Substitutions in a nanobody against Cmr5

How can a binder cover a helical surface where aromatic and aliphatic side chains lie among positively charged ones? Nonpolar groups favor burial, whereas charges need water or a polar partner. This is the problem posed by a site on Cmr5, a subunit of the CRISPR Cmr system from Thermaceae.

Target sequence: MRTRSQVWAQKAYEKVREAAKGEGRGEYRDMALKLPVLVRQAGLSQALAFVDSRGKEAHKALGNDLAQVLGYRDLRELAEAAREAELLQYLRLTREVLAAAEWFKRFAQALIEE

Starting nanobody sequence: EVQLLESGGGEVQPGGSLRLSCAASGFTVRYYLMSWYRQAPGKQREWVSTILSESFIIYAESVKGRFTISRDNAKNTLYLQMSSLRAEDTAVYYCAKDETFYGTSESDVDSWGQGTLVTVKP

Backbone model:
Amino acid sequence: MRTRSQVWAQKAYEKVREAAKGEGRGEYRDMALKLPVLVRQAGLSQALAFVDSRGKEAHKALGNDLAQVLGYRDLRELAEAAREAELLQYLRLTREVLAAAEWFKRFAQALIEE
Amino acid sequence: EVQLLESGGGEVQPGGSLRLSCAASGFTVRYYLMSWYRQAPGKQREWVSTILSESFIIYAESVKGRFTISRDNAKNTLYLQMSSLRAEDTAVYYCAKDETFYGTSESDVDSWGQGTLVTVKP
Repeated sequence: MRTRSQVWAQKAYEKVREAAKGEGRGEYRDMALKLPVLVRQAGLSQALAFVDSRGKEAHKALGNDLAQVLGYRDLRELAEAAREAELLQYLRLTREVLAAAEWFKRFAQALIEE
Repeated sequence: EVQLLESGGGEVQPGGSLRLSCAASGFTVRYYLMSWYRQAPGKQREWVSTILSESFIIYAESVKGRFTISRDNAKNTLYLQMSSLRAEDTAVYYCAKDETFYGTSESDVDSWGQGTLVTVKP
């Protein structure tokens, strides 16, 4: 039986492993490294909007991959959930996004070179 | 097809050292969790160590400080440097392409090598 953190770690590993093989891996890594800080400093809704607004497909792919790990269809659905959440749900979602984003950051550092 | 070929096993005296190699083909080791397992006579296979990168290495407690896992991505090869060997390290050592990040269980292994025998004389 796996904890949620173990499930998120496994899924993040699988996503980053595939991203590391493709073009745009540098931009994917860049966004993966920045996202935890963005959430902590700008808040969940603004961080998700920032990722969604990027022009590079690899940045959007990072956001969509994170959303899918958390059980959302894509980044747009996750961002909508954040915008519509009441306070307690918003705080819980913020913690979940941060936990998953830290796994994405760690695997990006391990699998994608600068 | 995925193939893993271990080498470097042999007989050593207690306190000795050996370096095991695992040549991989059919995939690029750089992107995967790669592990060593071992199986002593009459026992279940047990996990020894896993590597994903130079900054992402874990060891079983019984080998910590004595064994060093590493890899050469250019040669697509996994290594296990064993030192301070003891009689209880006698086993067939297996290279594995592991499927799961949290996995220290052989049931989560995607592919196995054929193994290389390490014998530590009493």

All structures and outcomes here are computed predictions, untested by experiment. Each variant is built on the best design so far, called the reference, and compared with it. Numbering is sequential along each chain and follows no antibody scheme. Cmr5 residues are always marked as the target's, and all others belong to the binder.

Problem: F101 in CDR3 lies against target A9, W103 and F107, and its backbone hydrogen-bonds to target Q10. Does F101->V compromise recognition of the target?

Solution: No, predicted recognition improves, and this variant becomes the reference. Valine keeps the backbone bond and touches target A9, Q10, Y13 and F107, leaving target W103. The compact side chain may fit more closely against the helix bearing target Q10 and Y13.

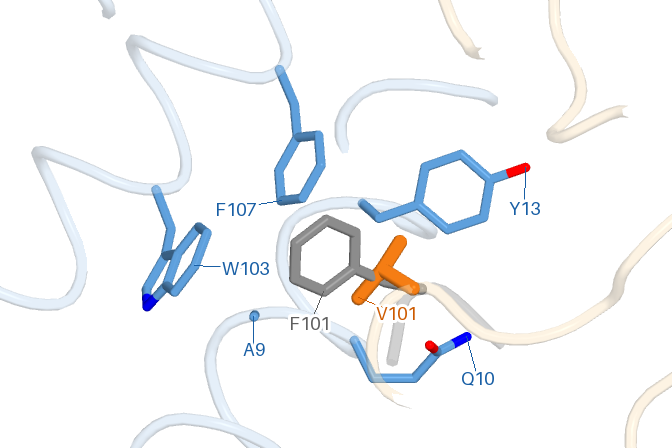
F101->V is shown with the old side chain in gray, the new one in orange, and target A9, Q10, Y13, W103 and F107 in blue. These views use one predicted model apiece and draw its polar contacts as dashes; the discussion ignores those that don't recur across predictions.

Problem: Y102 in CDR3 hydrogen-bonds to target R2 and contacts target R2, Q6 and Q10. Does Y102->F reduce the binder's affinity?

Solution: No, it raises predicted affinity and is carried forward. The ring trades those partners for target W103, suggesting that without its hydroxyl it prefers an aromatic neighbor. The S55 backbone gains a hydrogen bond to target R106, while T100 and V101 lose some packing.

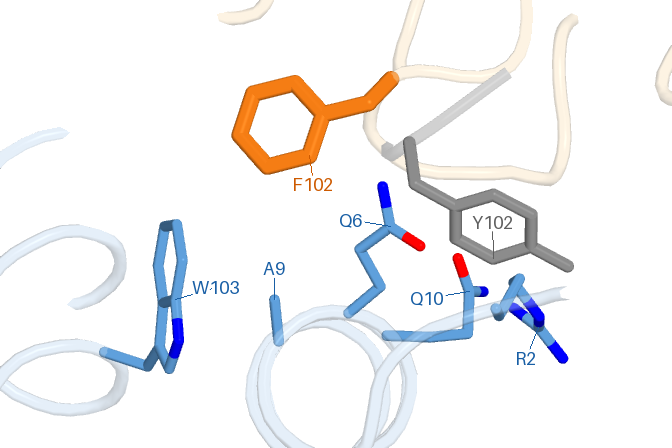
Y102->F is shown with target R2, Q6, Q10 and W103.

Problem: L33 in CDR1 rests against target Y13 and hydrogen-bonds to it through the backbone. Is binding enhanced in the L33->Y variant?

Solution: No, predicted binding is greatly diminished, and leucine stays. No reliable bound arrangement emerges, so crowding by the larger ring is only a possible explanation.

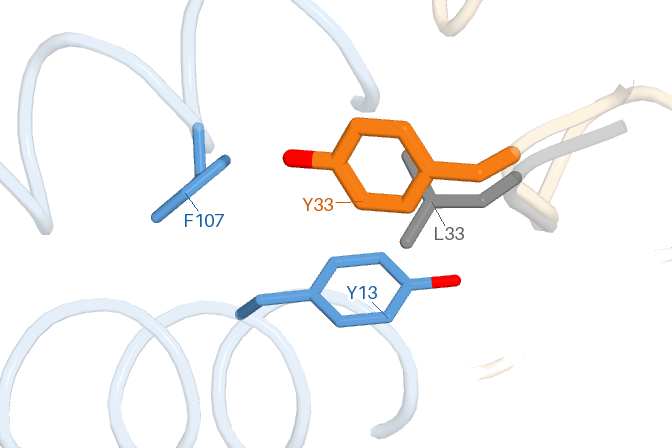
L33->Y is shown with target Y13 and F107.

Problem: Y31 in CDR1 covers target A20 and K21, with a backbone hydrogen bond to target Y13. Would Y31->R tighten or loosen the grip?

Solution: It is predicted to loosen it greatly, so the reference stands. The binder can no longer be placed with confidence. A positive charge may be unwelcome near target R17 and K21.

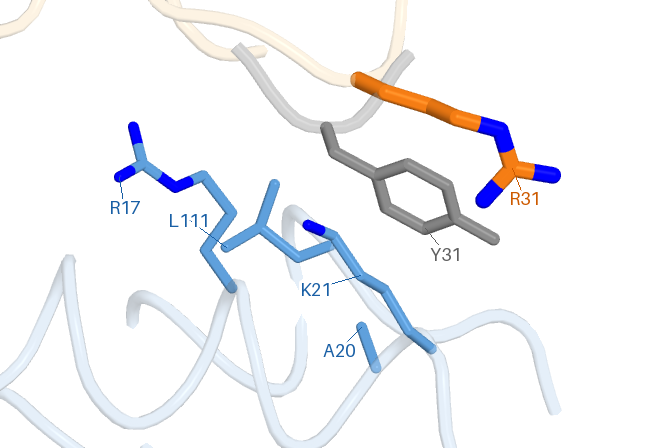
Y31->R is shown with target R17, A20, K21 and L111.

Problem: Y32 in CDR1 leans on target R17 and hydrogen-bonds to target K21. After Y32->A, how well does this binder bind?

Solution: Less well than before, by prediction, so tyrosine stays. Alanine makes no lasting contact, and Y31 loses its packing against target A20 and K21. The ring at 32 may therefore also help position its neighbor.

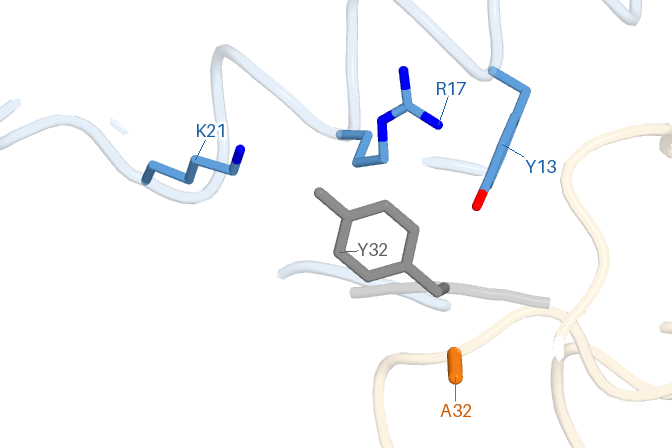
Y32->A is shown with target Y13, R17 and K21.

Problem: V29 in CDR1 has no consistent contact with the target. Does V29->F compromise recognition?

Solution: No, modelled recognition improves, giving a new reference. Phenylalanine has no consistent contact either, so it may act by reshaping the loop. R30 gains a hydrogen bond to the backbone of target A110 and contact with target E113, and Y31 reaches target R17. Hydrogen bonds from Y32 to target K21 and from L33 to target Y13 are lost.

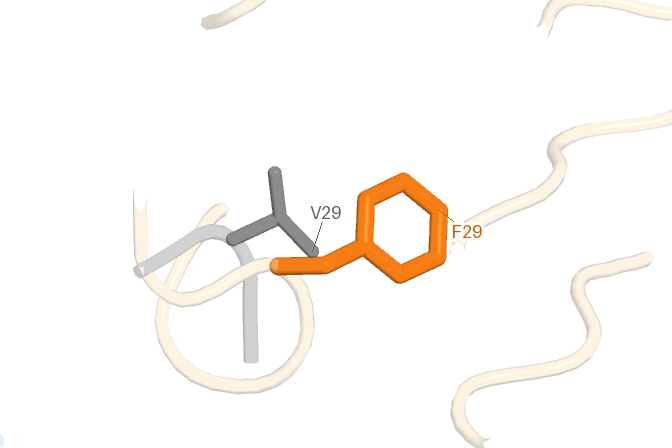
V29->F is shown with no target residue near enough to draw.

Problem: D98 in CDR3 only grazes target Y13. Does D98->S reduce affinity for the target?

Solution: No, it raises computed affinity and joins the reference. Serine is just as peripheral, but neighboring E99 now lies against target R17, while L52 loses contact with target Y13. A small, neutral residue may let CDR3 settle more favorably.

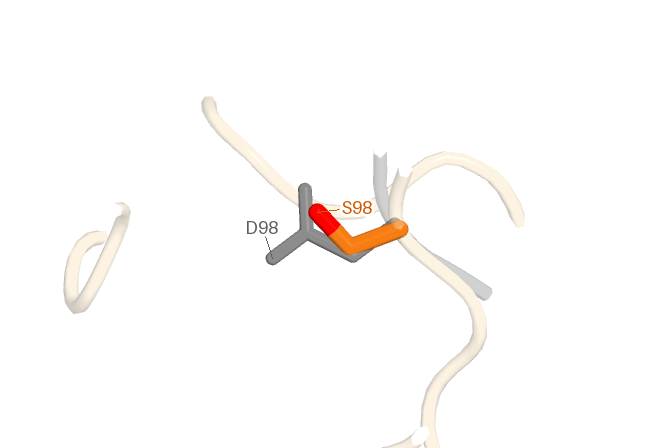
D98->S is shown with no target residue close enough to appear.

Problem: T100 in CDR3 makes only glancing contact with target Q10. Is binding enhanced in the T100->K variant?

Solution: No, predicted binding is essentially unaltered, and the reference stands. Lysine also just brushes target Q10, and its charge probably remains in water.

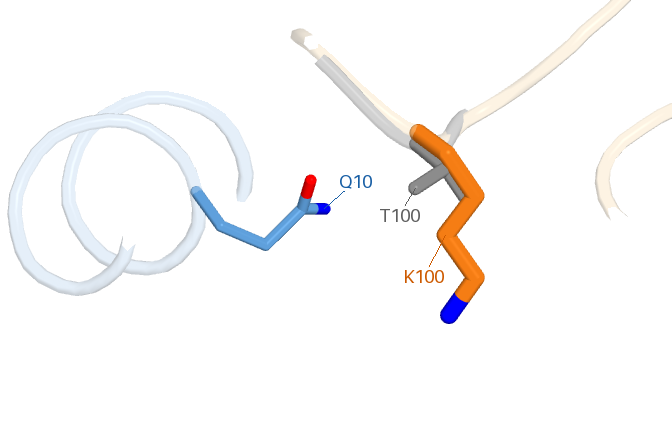
T100->K is shown with target Q10.

Problem: S98 in CDR3 sits at the edge of contact with target Y13. Would S98->Y tighten or loosen the grip?

Solution: It loosens the modelled grip greatly, so serine stays. Tyrosine finds no stable target partner, and the E99 backbone bond switches from target Q10 to target R17. L33 loses its packing with target Y13, as does F56 with target W103. The bulky ring seems to displace the loop.

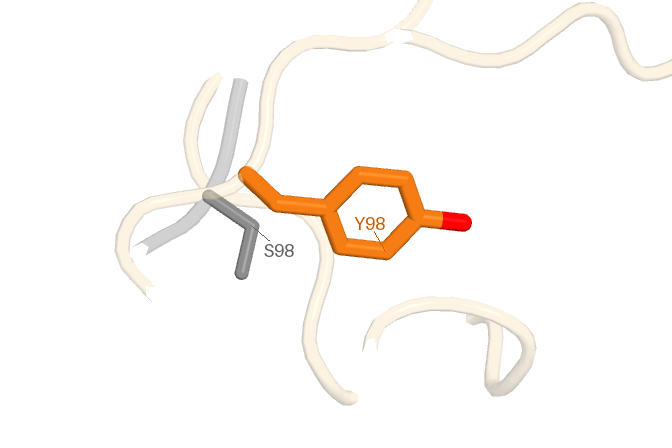
S98->Y is shown with no target residue within drawing distance.

Problem: In the current reference, Y32 contacts only target R17. After Y32->T, how well does this binder bind?

Solution: It is expected to bind far less well, and the variant is set aside. Threonine leaves target R17 and merely skims target Y13, while R30 loses its bond to target A110 and its packing with target L111. As with alanine, removing the ring appears to unsettle other parts of CDR1.

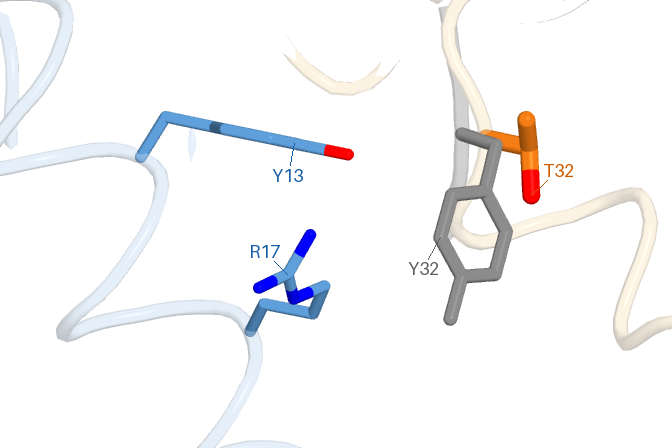
Y32->T is shown with target Y13 and R17.

Problem: Y31 now spans target R17, A20 and K21 and hydrogen-bonds to the backbone of target A20, while its own backbone bonds to target Y13. Does Y31->K compromise recognition?

Solution: Yes, predicted recognition is severely compromised, and tyrosine stays. Lysine keeps the contacts with target Y13 and R17 but loses target A20 and K21. Like arginine, it probably suffers both from lacking a ring and from facing positive charges.

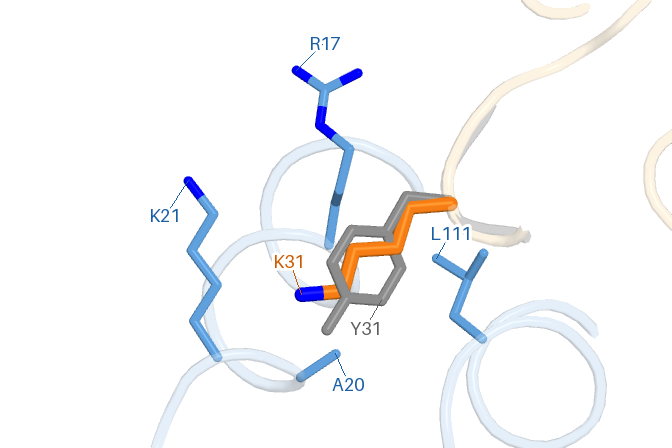
Y31->K is shown with target R17, A20 and K21.

Problem: L52 in CDR2 sits on the nonpolar patch of target F107, A110 and L111. Does L52->I reduce affinity?

Solution: No, it leaves predicted affinity about as it is, and the reference is kept. Isoleucine exchanges target A110 for target Y13 and retains the other partners, apparently an even trade between similar hydrophobic shapes.

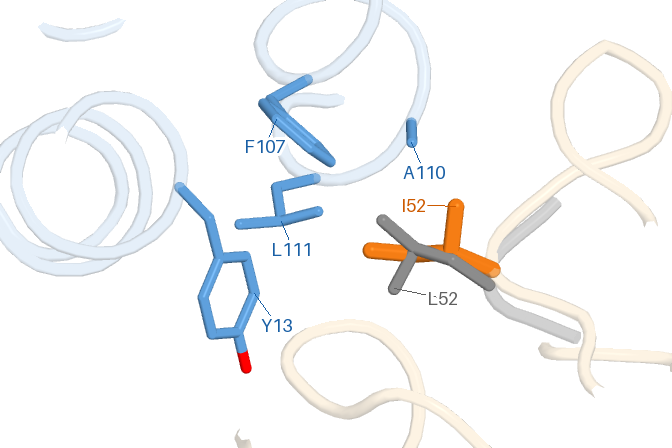
L52->I is shown with target Y13, F107, A110 and L111.

Problem: S53 in CDR2 rests on target A110. Is binding enhanced in the S53->M variant?

Solution: No, computed binding is diminished, so serine remains. Methionine still touches target A110, but R30 loses packing with target L111, F56 loses target R106, and Y31 loses its bond to target A20. The longer side chain may push the surfaces apart.

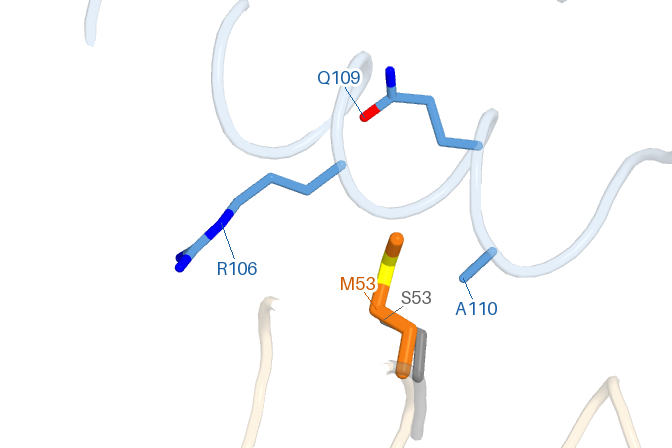
S53->M is shown with target R106, Q109 and A110.

Problem: S55 in CDR2 lightly brushes target R106. Would S55->L tighten or loosen the grip?

Solution: Likely neither, according to the prediction, and the reference is unchanged. Leucine reaches target Q109, but covering that polar residue may offer little reward.

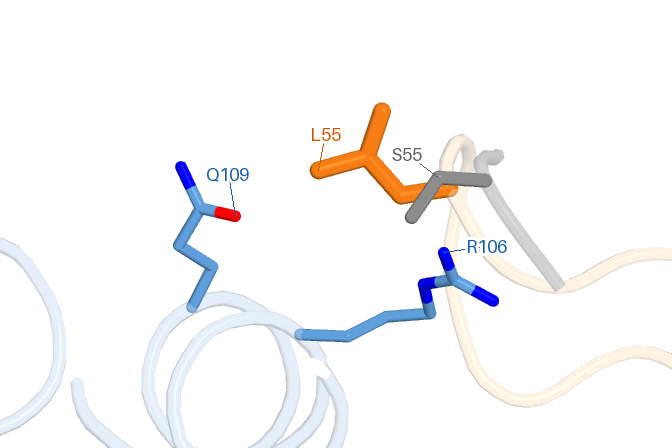
S55->L is shown with target R106 and Q109.

Problem: Y31 lays its ring across target R17, A20 and K21 and offers its hydroxyl to the backbone of target A20. After Y31->F, how well does this binder bind?

Solution: It is predicted to bind about as well as before, and the reference keeps tyrosine. Phenylalanine preserves the packing and the backbone bond to target Y13, losing only the hydroxyl's bond. The ring thus appears to be the important part.

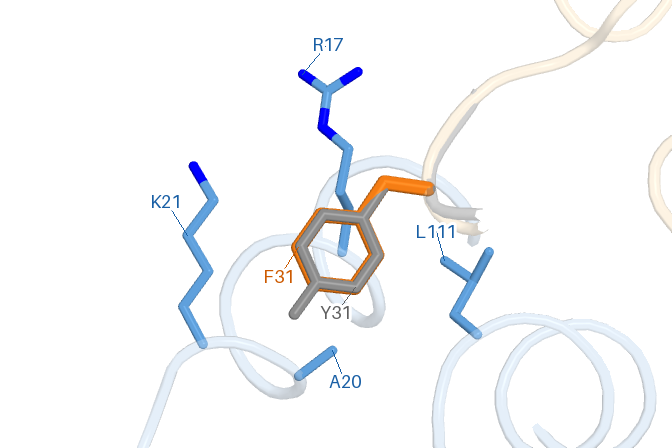
Y31->F is shown with target R17, A20 and K21.

Problem: T100 in CDR3 scarcely reaches target Q10. Does T100->S compromise recognition?

Solution: No, modelled recognition is essentially unaffected, and threonine stays. Serine only grazes target R2 and Q10. Together with the lysine variant, this suggests a tolerant position.

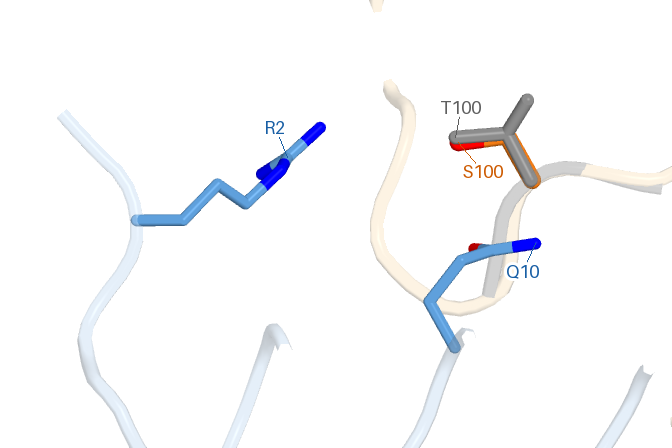
T100->S is shown with target R2 and Q10.

Problem: Y31 meets target R17, A20 and K21 through its side chain and target Y13 through its backbone. Does Y31->T reduce affinity?

Solution: Yes, it reduces predicted affinity, so the reference holds. Threonine keeps target Y13 and R17 and adds target L111, but gives up target A20 and K21. The penalty is milder than for lysine or arginine, perhaps because the ring is lost without adding a charge.

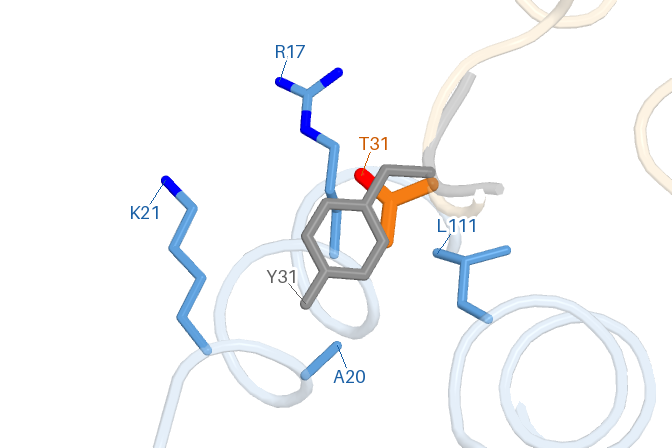
Y31->T is shown with target R17, A20, K21 and L111.

Problem: Y32 in CDR1 lies alongside target R17. Is binding enhanced in the Y32->P variant?

Solution: No, predicted binding is sharply diminished, and tyrosine stays. The modelled complex is too uncertain for its contacts to explain why. Proline removes the ring and restricts the backbone, either of which could disturb CDR1.

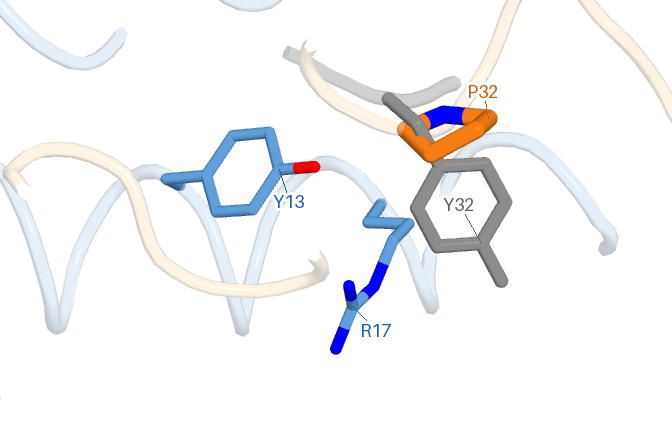
Y32->P is shown with target Y13 and R17.

The best design overall carries V29->F/D98->S/F101->V/Y102->F. It is predicted to bind far better than the starting nanobody, with a confidently modelled interface.

Final sequence: EVQLLESGGGEVQPGGSLRLSCAASGFTFRYYLMSWYRQAPGKQREWVSTILSESFIIYAESVKGRFTISRDNAKNTLYLQMSSLRAEDTAVYYCAKSETVFGTSESDVDSWGQGTLVTVKP

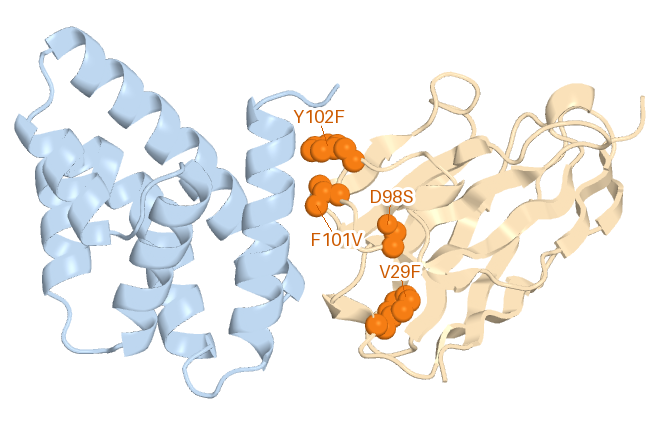
The whole final complex is shown with the target in pale blue, the binder in pale orange, and the side chains that differ from the start as orange spheres.

What does this target want from a binder? In CDR1, the predictions favor aromatic rings against the target's basic helix face: tyrosine or phenylalanine at 31 over target R17, A20 and K21, and tyrosine at 32 beside target R17. Leucine is preferred to tyrosine at 33, against target Y13. R30, which is not varied, bonds to the backbone of target A110 and L111 and forms a salt bridge with target E113.

In CDR2, they favor leucine or isoleucine at 52 on target F107 and L111, and a small residue at 53 against target A110, while the unvaried F56 covers target W103 and R106. In CDR3, they favor compact valine at 101 and phenylalanine at 102, the latter against target W103. The backbones of E99 and V101 hold target Q10, and E99 pairs its charge with target R17.

Behind these contacts, phenylalanine at 29 and serine at 98 appear to help indirectly, whereas positions 55 and 100 tolerate the substitutions tried. The predictions argue against positive charge at 31, removal of the ring at 31 or 32, and added bulk at 33, 53 or 98.